# Fitting a helical minibinder to a SnoaL-like protein

The site in this study poses a problem of mixed chemistry. Its β-strands expose aromatic and aliphatic side chains, with charged groups close by. A binder must cover the greasy surface without crowding it, while leaving the charges either a partner or access to water.

The target is a SnoaL-like domain-containing protein from Methanoregulaceae, possibly a single domain of it. Nothing here is measured in a lab: the structures are predicted, and each effect is judged from a computed score.

Target sequence: MALTGEQTDEVFEMLDLYAKYYRDKNYEKLLSITSKGISGFGSGPDEIVADYSGFKESVARDLSQAERVEITFYVFHVDGTMPCAWVTAFCIFDVVIDGEHVPMQGRMTALLRNTGSRWLFEQIHFSMPNVEQGWGESFPGAEE

Starting binder, 81 residues: SEEYEKSLEVAKEQGKATHRARTADEFIEAQKKVLKASDAKDFANELLGVLDELKAAGLPLAEAVQLFVQAVVEGLKERAQ

In silico complex, binder last:
């Protein structure tokens, strides 16, 4: 039912690879750890990963708009039932544009599926808190 | 800058140190270990202060991580300018 310690370590290694391939701009390797059935969201209003083609376009755009994209994951929840695992994390994006570092905080959830020989990202979602919601507000303006 | 890059490397080590923590206390101790070994002394001292506040607040793991990561990002932003 739950993941073993070794399976959990493997999932953390997949997050390390995801971040590494983004940092290295290694598009081919990033795609190699992604399921052809992937879907998800990025944090921007037009960042919809409806399918694998959408994922490829999203990554290509990210890598073309920045000199460097460095992602650091702070995972606070990992669980699963084989062949599936899911992860919840805070993250820091360090993005370099025109020689300037732009550090940003984000949130991430991911689902991974084991093929029997390796893990692939099946679903990934990056988001940022809605700036129009204050602490304790479930909806904008709820606690004015 | 060299100070920013050192601070960024500390943040990356802190991310890895988070992954096996199951409680806020485990998280805080793991982060303190990384920070005490750091060459980015001003950055590390600021974050050690934040960790003391988080320990006193007695928060669940997820909220402790959230507030700590916010402090890390704020510290990086100050050093990016």
């Amino acid at each position: 039912m739950a993941l073993t310690g070794e399976q959990t370590d493997e999932v953390f290694e997949m997050l390390d690879l995801y971040a590494k391939y983004y940092r290295d701009k290694n598009y081919e390797k990033l795609l190699s750890i992604t399921s052809k059935g992937i879907s998800g969201f990025g944090s921007g209003p037009d960042e919809i990963v409806a399918d694998y083609s959408g994922f490829k376009e999203s990554v290509a755009r990210d890598l073309s708009q920045a000199e460097r994209v460095e992602i650091t994951f702070y995972v606070f929840h990992v669980d699963g039932t084989m062949p599936c695992a899911w992860v919840t994390a805070f993250c820091i994006f360090d993005v370099v544009i025109d020689g300037e570092h732009v550090p940003m905080q984000g949130r991430m959830t991911a689902l991974l599926r084991n093929t029997g020989s390796r893990w692939l990202f099946e679903q990934i979602h990056f988001s940022m808190p809605n700036v129009e919601q204050g602490w304790g507000e479930s909806f904008p303006g709820a606690e004015e | 800058s060299e100070e920013y890059e050192k601070s960024l490397e500390v943040a990356k080590e802190q991310g890895k140190a988070t992954h096996r923590a199951r409680t806020a206390d485990e998280f805080i101790e793991a982060q303190k270990k990384v920070l005490k070994a750091s060459d980015a002394k001003d950055f590390a001292n600021e974050l050690l202060g934040v960790l003391d506040e988080l320990k006193a607040a007695g928060l669940p793991l997820a909220e402790a991580v959230q507030l700590f990561v916010q402090a890390v990002v704020e510290g990086l932003k100050e050093r990016a300018q």

Two binder helices form the starting interface. Helix 1 makes many of the polar contacts, including salt bridges from E5 to target R68 and from K12 to target E70. Helix 4 lays mostly nonpolar side chains across target Y74, F76, F90, I92 and P103. Each step modifies the best design so far and is compared with it. Residues belong to the binder unless marked as the target's.

## Step 1: V65->L

V65->L is predicted to weaken binding. In helix 4, valine packs against target F90, and the longer leucine reaches target Y74 and F76 as well. Touching more residues does not guarantee a better fit: leucine may crowd this aromatic cluster. Valine stays.

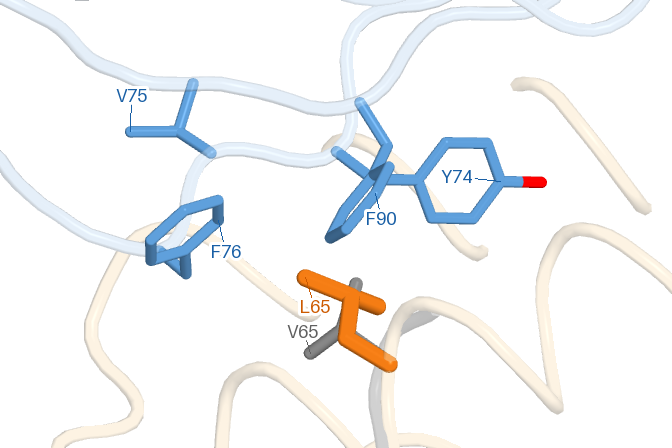
V65->L near target Y74, F76 and F90, with the old side chain in gray, the new one in orange and target residues in blue. In every panel, a dashed line is a polar contact in that particular model; only those that persist from model to model count as bonds in the text.

## Step 2: H19->Y + V69->F

With H19->Y + V69->F, the design ranks far lower. H19, in helix 1, lies against target F12 and V75 and hydrogen-bonds to the backbone of target F73. V69, in helix 4, sits among target Y74, F90, I92 and Q105. The variant has no reliable placement on the target. A ring may be too large for V69's snug position, but either change could be responsible, and both are dropped.

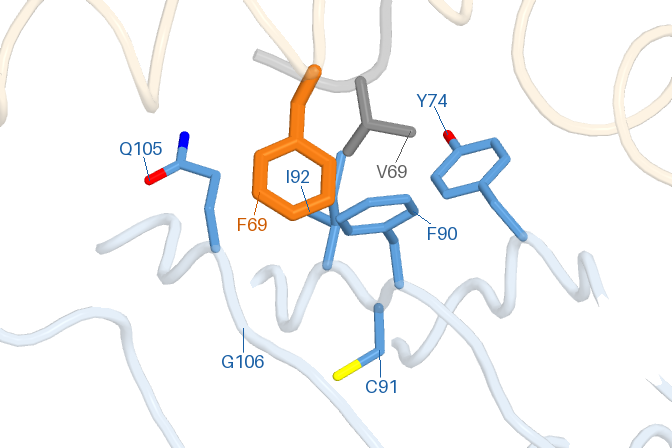
V69->F with target Y74, F90, I92 and Q105.

## Step 3: Y4->H + V73->I

Y4->H + V73->I makes the modelled interface deteriorate sharply. Y4, early in helix 1, hydrogen-bonds to target D94 and rests on it and on target H101. V73, in helix 4, meets target I92, M104 and Q105. Histidine lacks tyrosine's reach and isoleucine adds bulk, so either might explain why the binder's position becomes uncertain. Neither is kept.

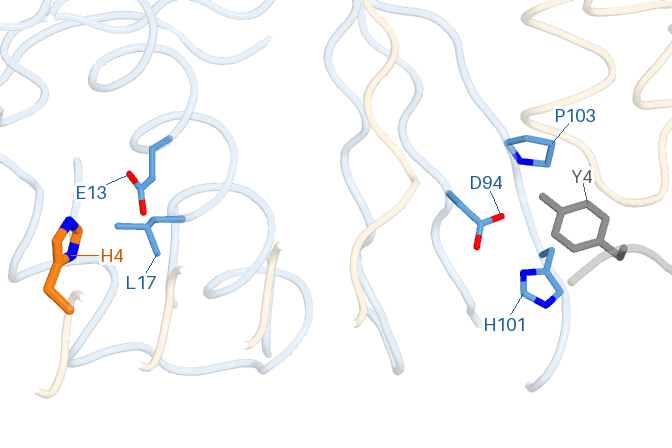
Y4->H overlaid on the earlier pose, near target D94, H101 and P103.

## Step 4: L35->A

L35->A is predicted to strengthen binding. The position is in helix 2, and neither side chain makes steady contact with the target. Elsewhere, F68 of helix 4 now packs on target Y74, while H19 loses touch with target V75. One inference is that the smaller residue lets the binder's helices settle differently. This becomes the best design so far.

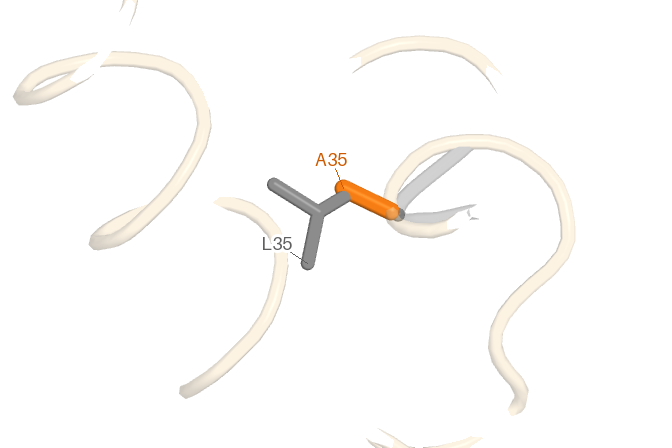
L35->A, with no target residue close enough to be drawn.

## Step 5: K77->V

K77->V leaves the ranking essentially unchanged. Both side chains, late in helix 4, lean on target P103. Lysine's stem is a hydrocarbon chain, so the contact probably depends on nonpolar surface that valine can also supply, with little need for the charge. As there is no gain, K77 remains.

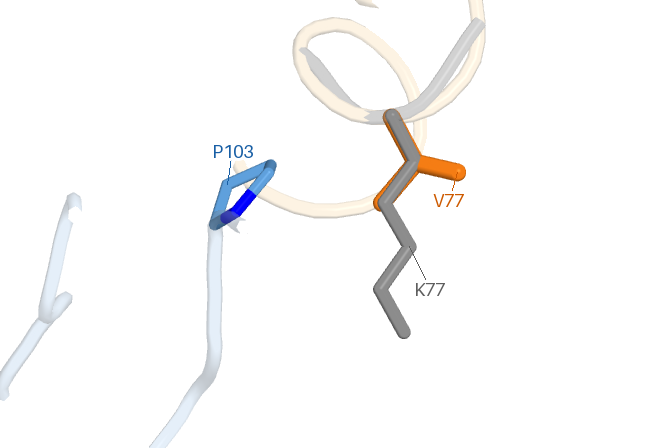
K77->V beside target P103.

## Step 6: Y4->R + Q66->D

The predicted effect of Y4->R + Q66->D is strongly negative. Arginine could in principle pair with target D94, but it gives up the tyrosine ring that packs there and on target H101. In helix 4, Q66 lies on target F90, an awkward neighbor for a short, charged aspartate. No dependable complex emerges to test either explanation, and the pair is discarded.

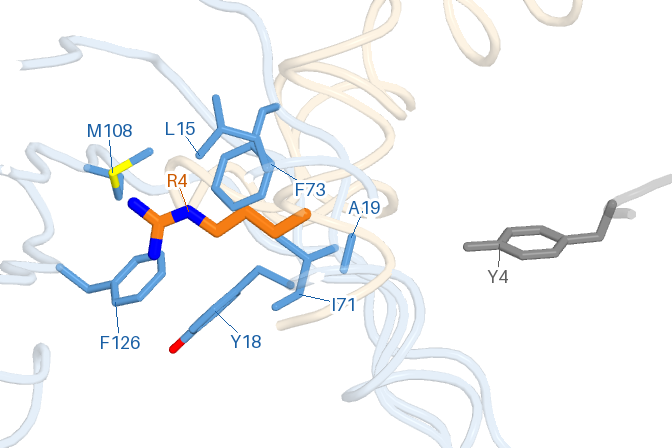
Y4->R superimposed on the earlier pose, with target L15, Y18, I71 and F73 among the residues drawn.

## Step 7: G15->N

G15->N ranks much lower. This helix 1 glycine only grazes target T72, F73 and Y74, whereas asparagine presses against the first two. Glycine's lack of a side chain probably lets the helix approach the strand closely, and an amide takes up that room and may be buried without a partner. Glycine is retained.

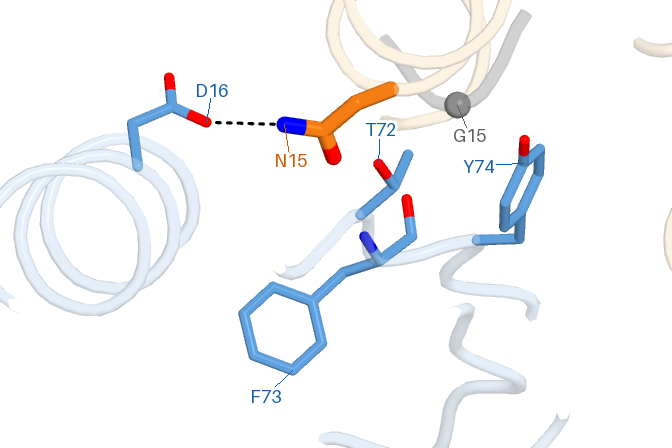
G15->N among target D16, T72, F73 and Y74.

## Step 8: H19->N + A62->V

H19->N + A62->V is far inferior by the score. Before the changes, H19 packs on target F12, and A62 of helix 4 on target F76. Afterwards the binder cannot be placed with confidence. Asparagine offers less packing surface, while branched valine needs more room and suits a helix less well than alanine. Their effects cannot be separated, and neither goes forward.

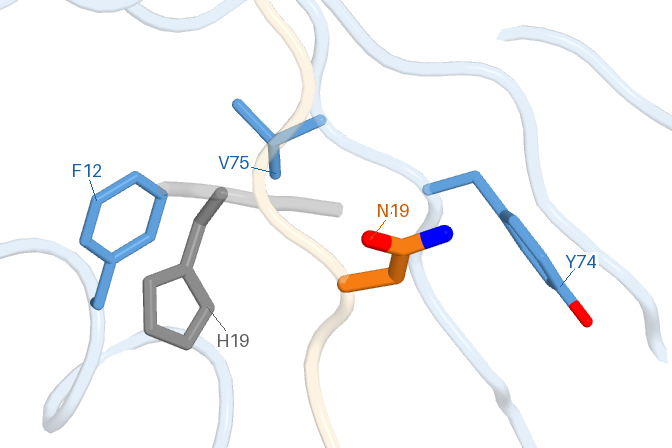
H19->N laid onto the earlier pose, near target F12, Y74 and V75.

## Step 9: V65->L + A80->P

V65->L + A80->P is predicted to weaken binding greatly. V65 normally rests on target F90, and A80, at the end of helix 4, just brushes target E100, H101 and P103. The variant's pose is too uncertain to read. Leucine already carried a cost in step 1, and proline, which cannot donate a backbone hydrogen bond, may add to it by disturbing the helix end. Both are set aside.

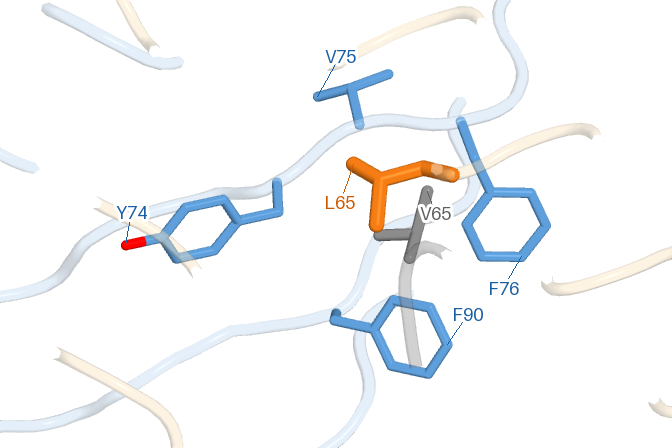
V65->L with target Y74, V75, F76 and F90.

## Step 10: L8->V + Q70->F

After L8->V + Q70->F, the modelled interface deteriorates severely. L8 in helix 1 packs against target D94, and Q70 in helix 4 makes only glancing contact with target Q105. Valine shortens the first side chain, and phenylalanine puts a large nonpolar ring beside a polar neighbor. With no trustworthy pose, both explanations remain guesses. L8 and Q70 stay.

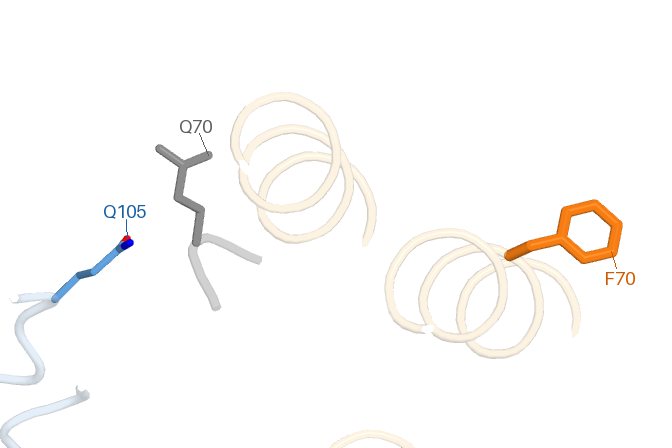
Q70->F overlaid on the earlier pose, beside target Q105.

## Step 11: H19->F

H19->F has a large negative predicted effect. Histidine's contact is with target F12, so another aromatic ring might seem a natural fit, yet this single change leaves the binder without a convincing position. Phenylalanine is somewhat larger and cannot hydrogen-bond through its side chain, which suggests that shape or polarity matters here as well as packing. The change is dropped.

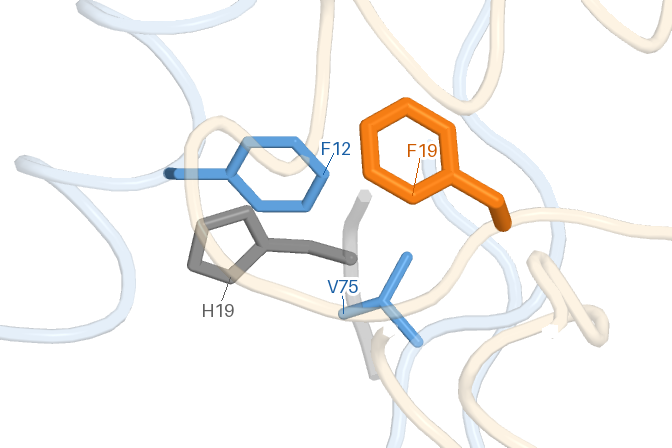
H19->F superimposed on the earlier pose, near target F12 and V75.

## Step 12: H19->R + E53->K

H19->R + E53->K ranks far below the best design so far. Arginine replaces the ring lying on target F12, while E53, in helix 3, has no lasting contact with the target. Together the changes make the binder more positive, which could disturb its own electrostatics or its approach to the target. The model settles on no firm arrangement, so the contacts offer no explanation. Neither change is kept.

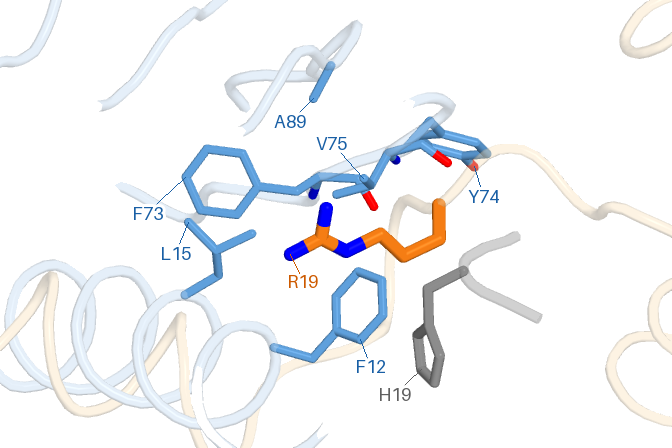
H19->R laid onto the earlier pose, with target F12, L15, F73 and V75.

## Step 13: K12->P + L76->A

For K12->P + L76->A, predicted binding is much weaker. K12 forms a salt bridge with target E70, despite lying near the like charge of target R23. Proline makes no steady contact and probably distorts helix 1. In helix 4, alanine still touches target P103, as L76 did.

The pose also shifts. A17 gains backbone hydrogen bonds to target D16 and F73, and T18 meets target L15, but Y4 loses its hold on target D94 and H101. The new contacts apparently do not compensate, and the variant is discarded.

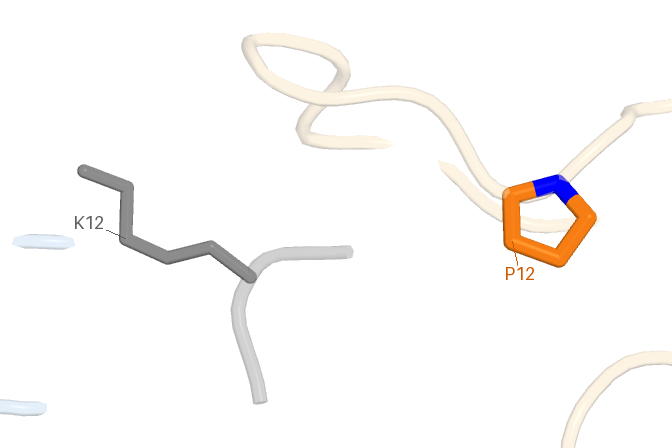
K12->P, with the old binder laid onto the new pose and no target residue near enough to draw.

## Step 14: H19->R + Q70->H

With H19->R + Q70->H, the modelled interface improves. R19 keeps the packing on target F12 and adds a salt bridge to target D16, a combination that suits arginine's long stem and charged tip. H70, like the glutamine before it, only skims target Q105.

The salt bridge is a plausible source of the gain, but arginine also appeared in step 12, with the opposite result. Its companion change evidently matters, and neither R19 nor H70 is tested alone. Both are carried forward in the best design so far.

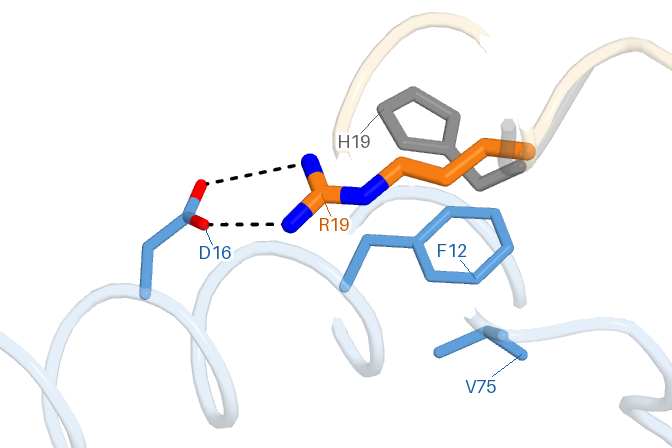
H19->R with target F12, D16 and V75.

## Step 15: V72->A

V72->A is predicted to weaken binding drastically. This helix 4 valine packs on target I92, and with alanine the model no longer positions the binder reliably. Removing two methyl groups probably leaves a gap in the nonpolar center of the interface. Valine stays.

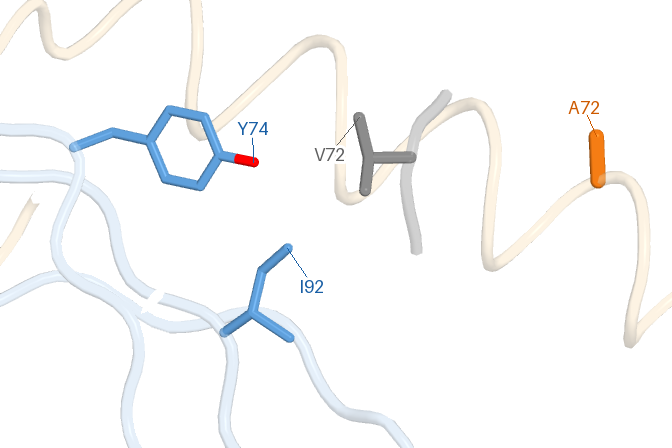
V72->A overlaid on the earlier pose, near target Y74 and I92.

## Step 16: Q66->F + V73->R

Q66->F + V73->R proves far inferior by the score. In the best design so far, Q66 lies against target F90 and W135, and V73 against target I92, M104 and Q105. The variant yields no credible pose. Arginine may force a long, charged group into a largely nonpolar contact, or phenylalanine may crowd its aromatic neighbors. Both are dropped.

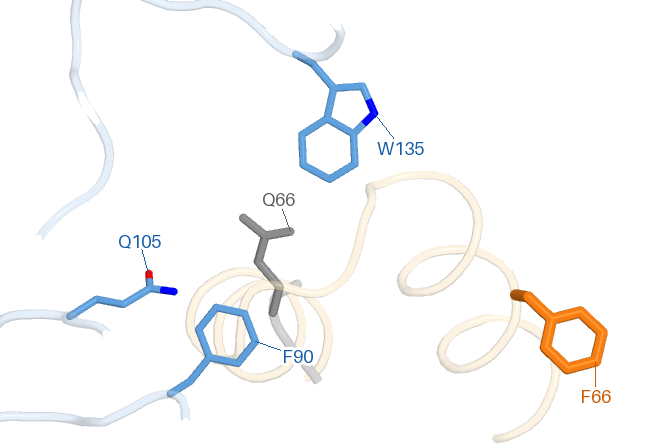
Q66->F superimposed on the earlier pose, among target F90, Q105 and W135.

## Step 17: Q14->V

Q14->V ranks far lower. At this helix 1 position, valine still touches target Y74 as glutamine did, but F68 loses its contact with the same ring. The short, branched side chain may alter how the two helices meet around the tyrosine. That F68 contact appeared with the gain in step 4, which supports its importance without proving it. Q14 remains.

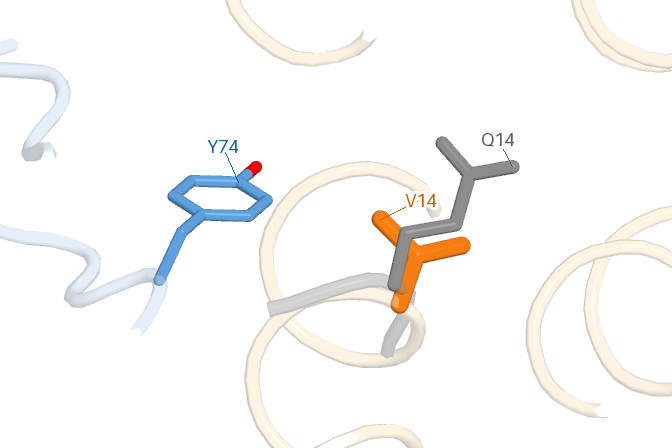
Q14->V beside target Y74.

## What this target wants from a binder

The best design overall comes from step 14 and carries L35->A + H19->R + Q70->H. It ranks higher than the start, and its interface is predicted with confidence.

Final binder: SEEYEKSLEVAKEQGKATRRARTADEFIEAQKKVAKASDAKDFANELLGVLDELKAAGLPLAEAVQLFVHAVVEGLKERAQ

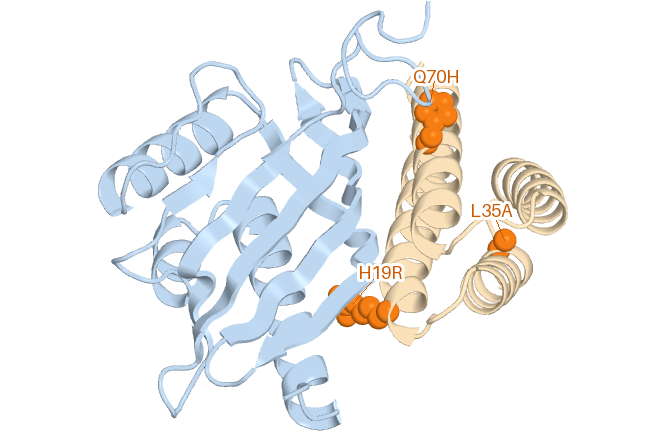
The whole final complex, with the target in pale blue, the binder in pale orange and side chains that differ from the start as orange spheres.

The predictions favor a closely fitted nonpolar face on helix 4. V65, V69, V72 and V73 cover the patch around target F90 and I92, and single changes argue against enlarging V65 or shrinking V72. L61 and A62 meet target F76, Q66 and L67 reach target W135, and L76 and K77 rest on target P103, where position 77 accepts either lysine or valine.

Target Y74 draws both helices together, with packing from Q14, T18, F68 and V69 and a hydrogen bond from the backbone of A11. Here the predictions favor glutamine over valine at 14 and glycine over asparagine at 15. Behind the interface, they prefer alanine to leucine at 35.

The polar contacts in the favored design are Y4 with target D94, E5 with target R68, K12 with target E70 and R19 with target D16. Arginine at 19 is supported only in combination with H70.

The predictions argue against phenylalanine at 19, extra bulk where the fit is already close, and trimming the central packing. Prolines in the contact helices and new charges on the nonpolar face also look risky, though that evidence comes only from paired changes.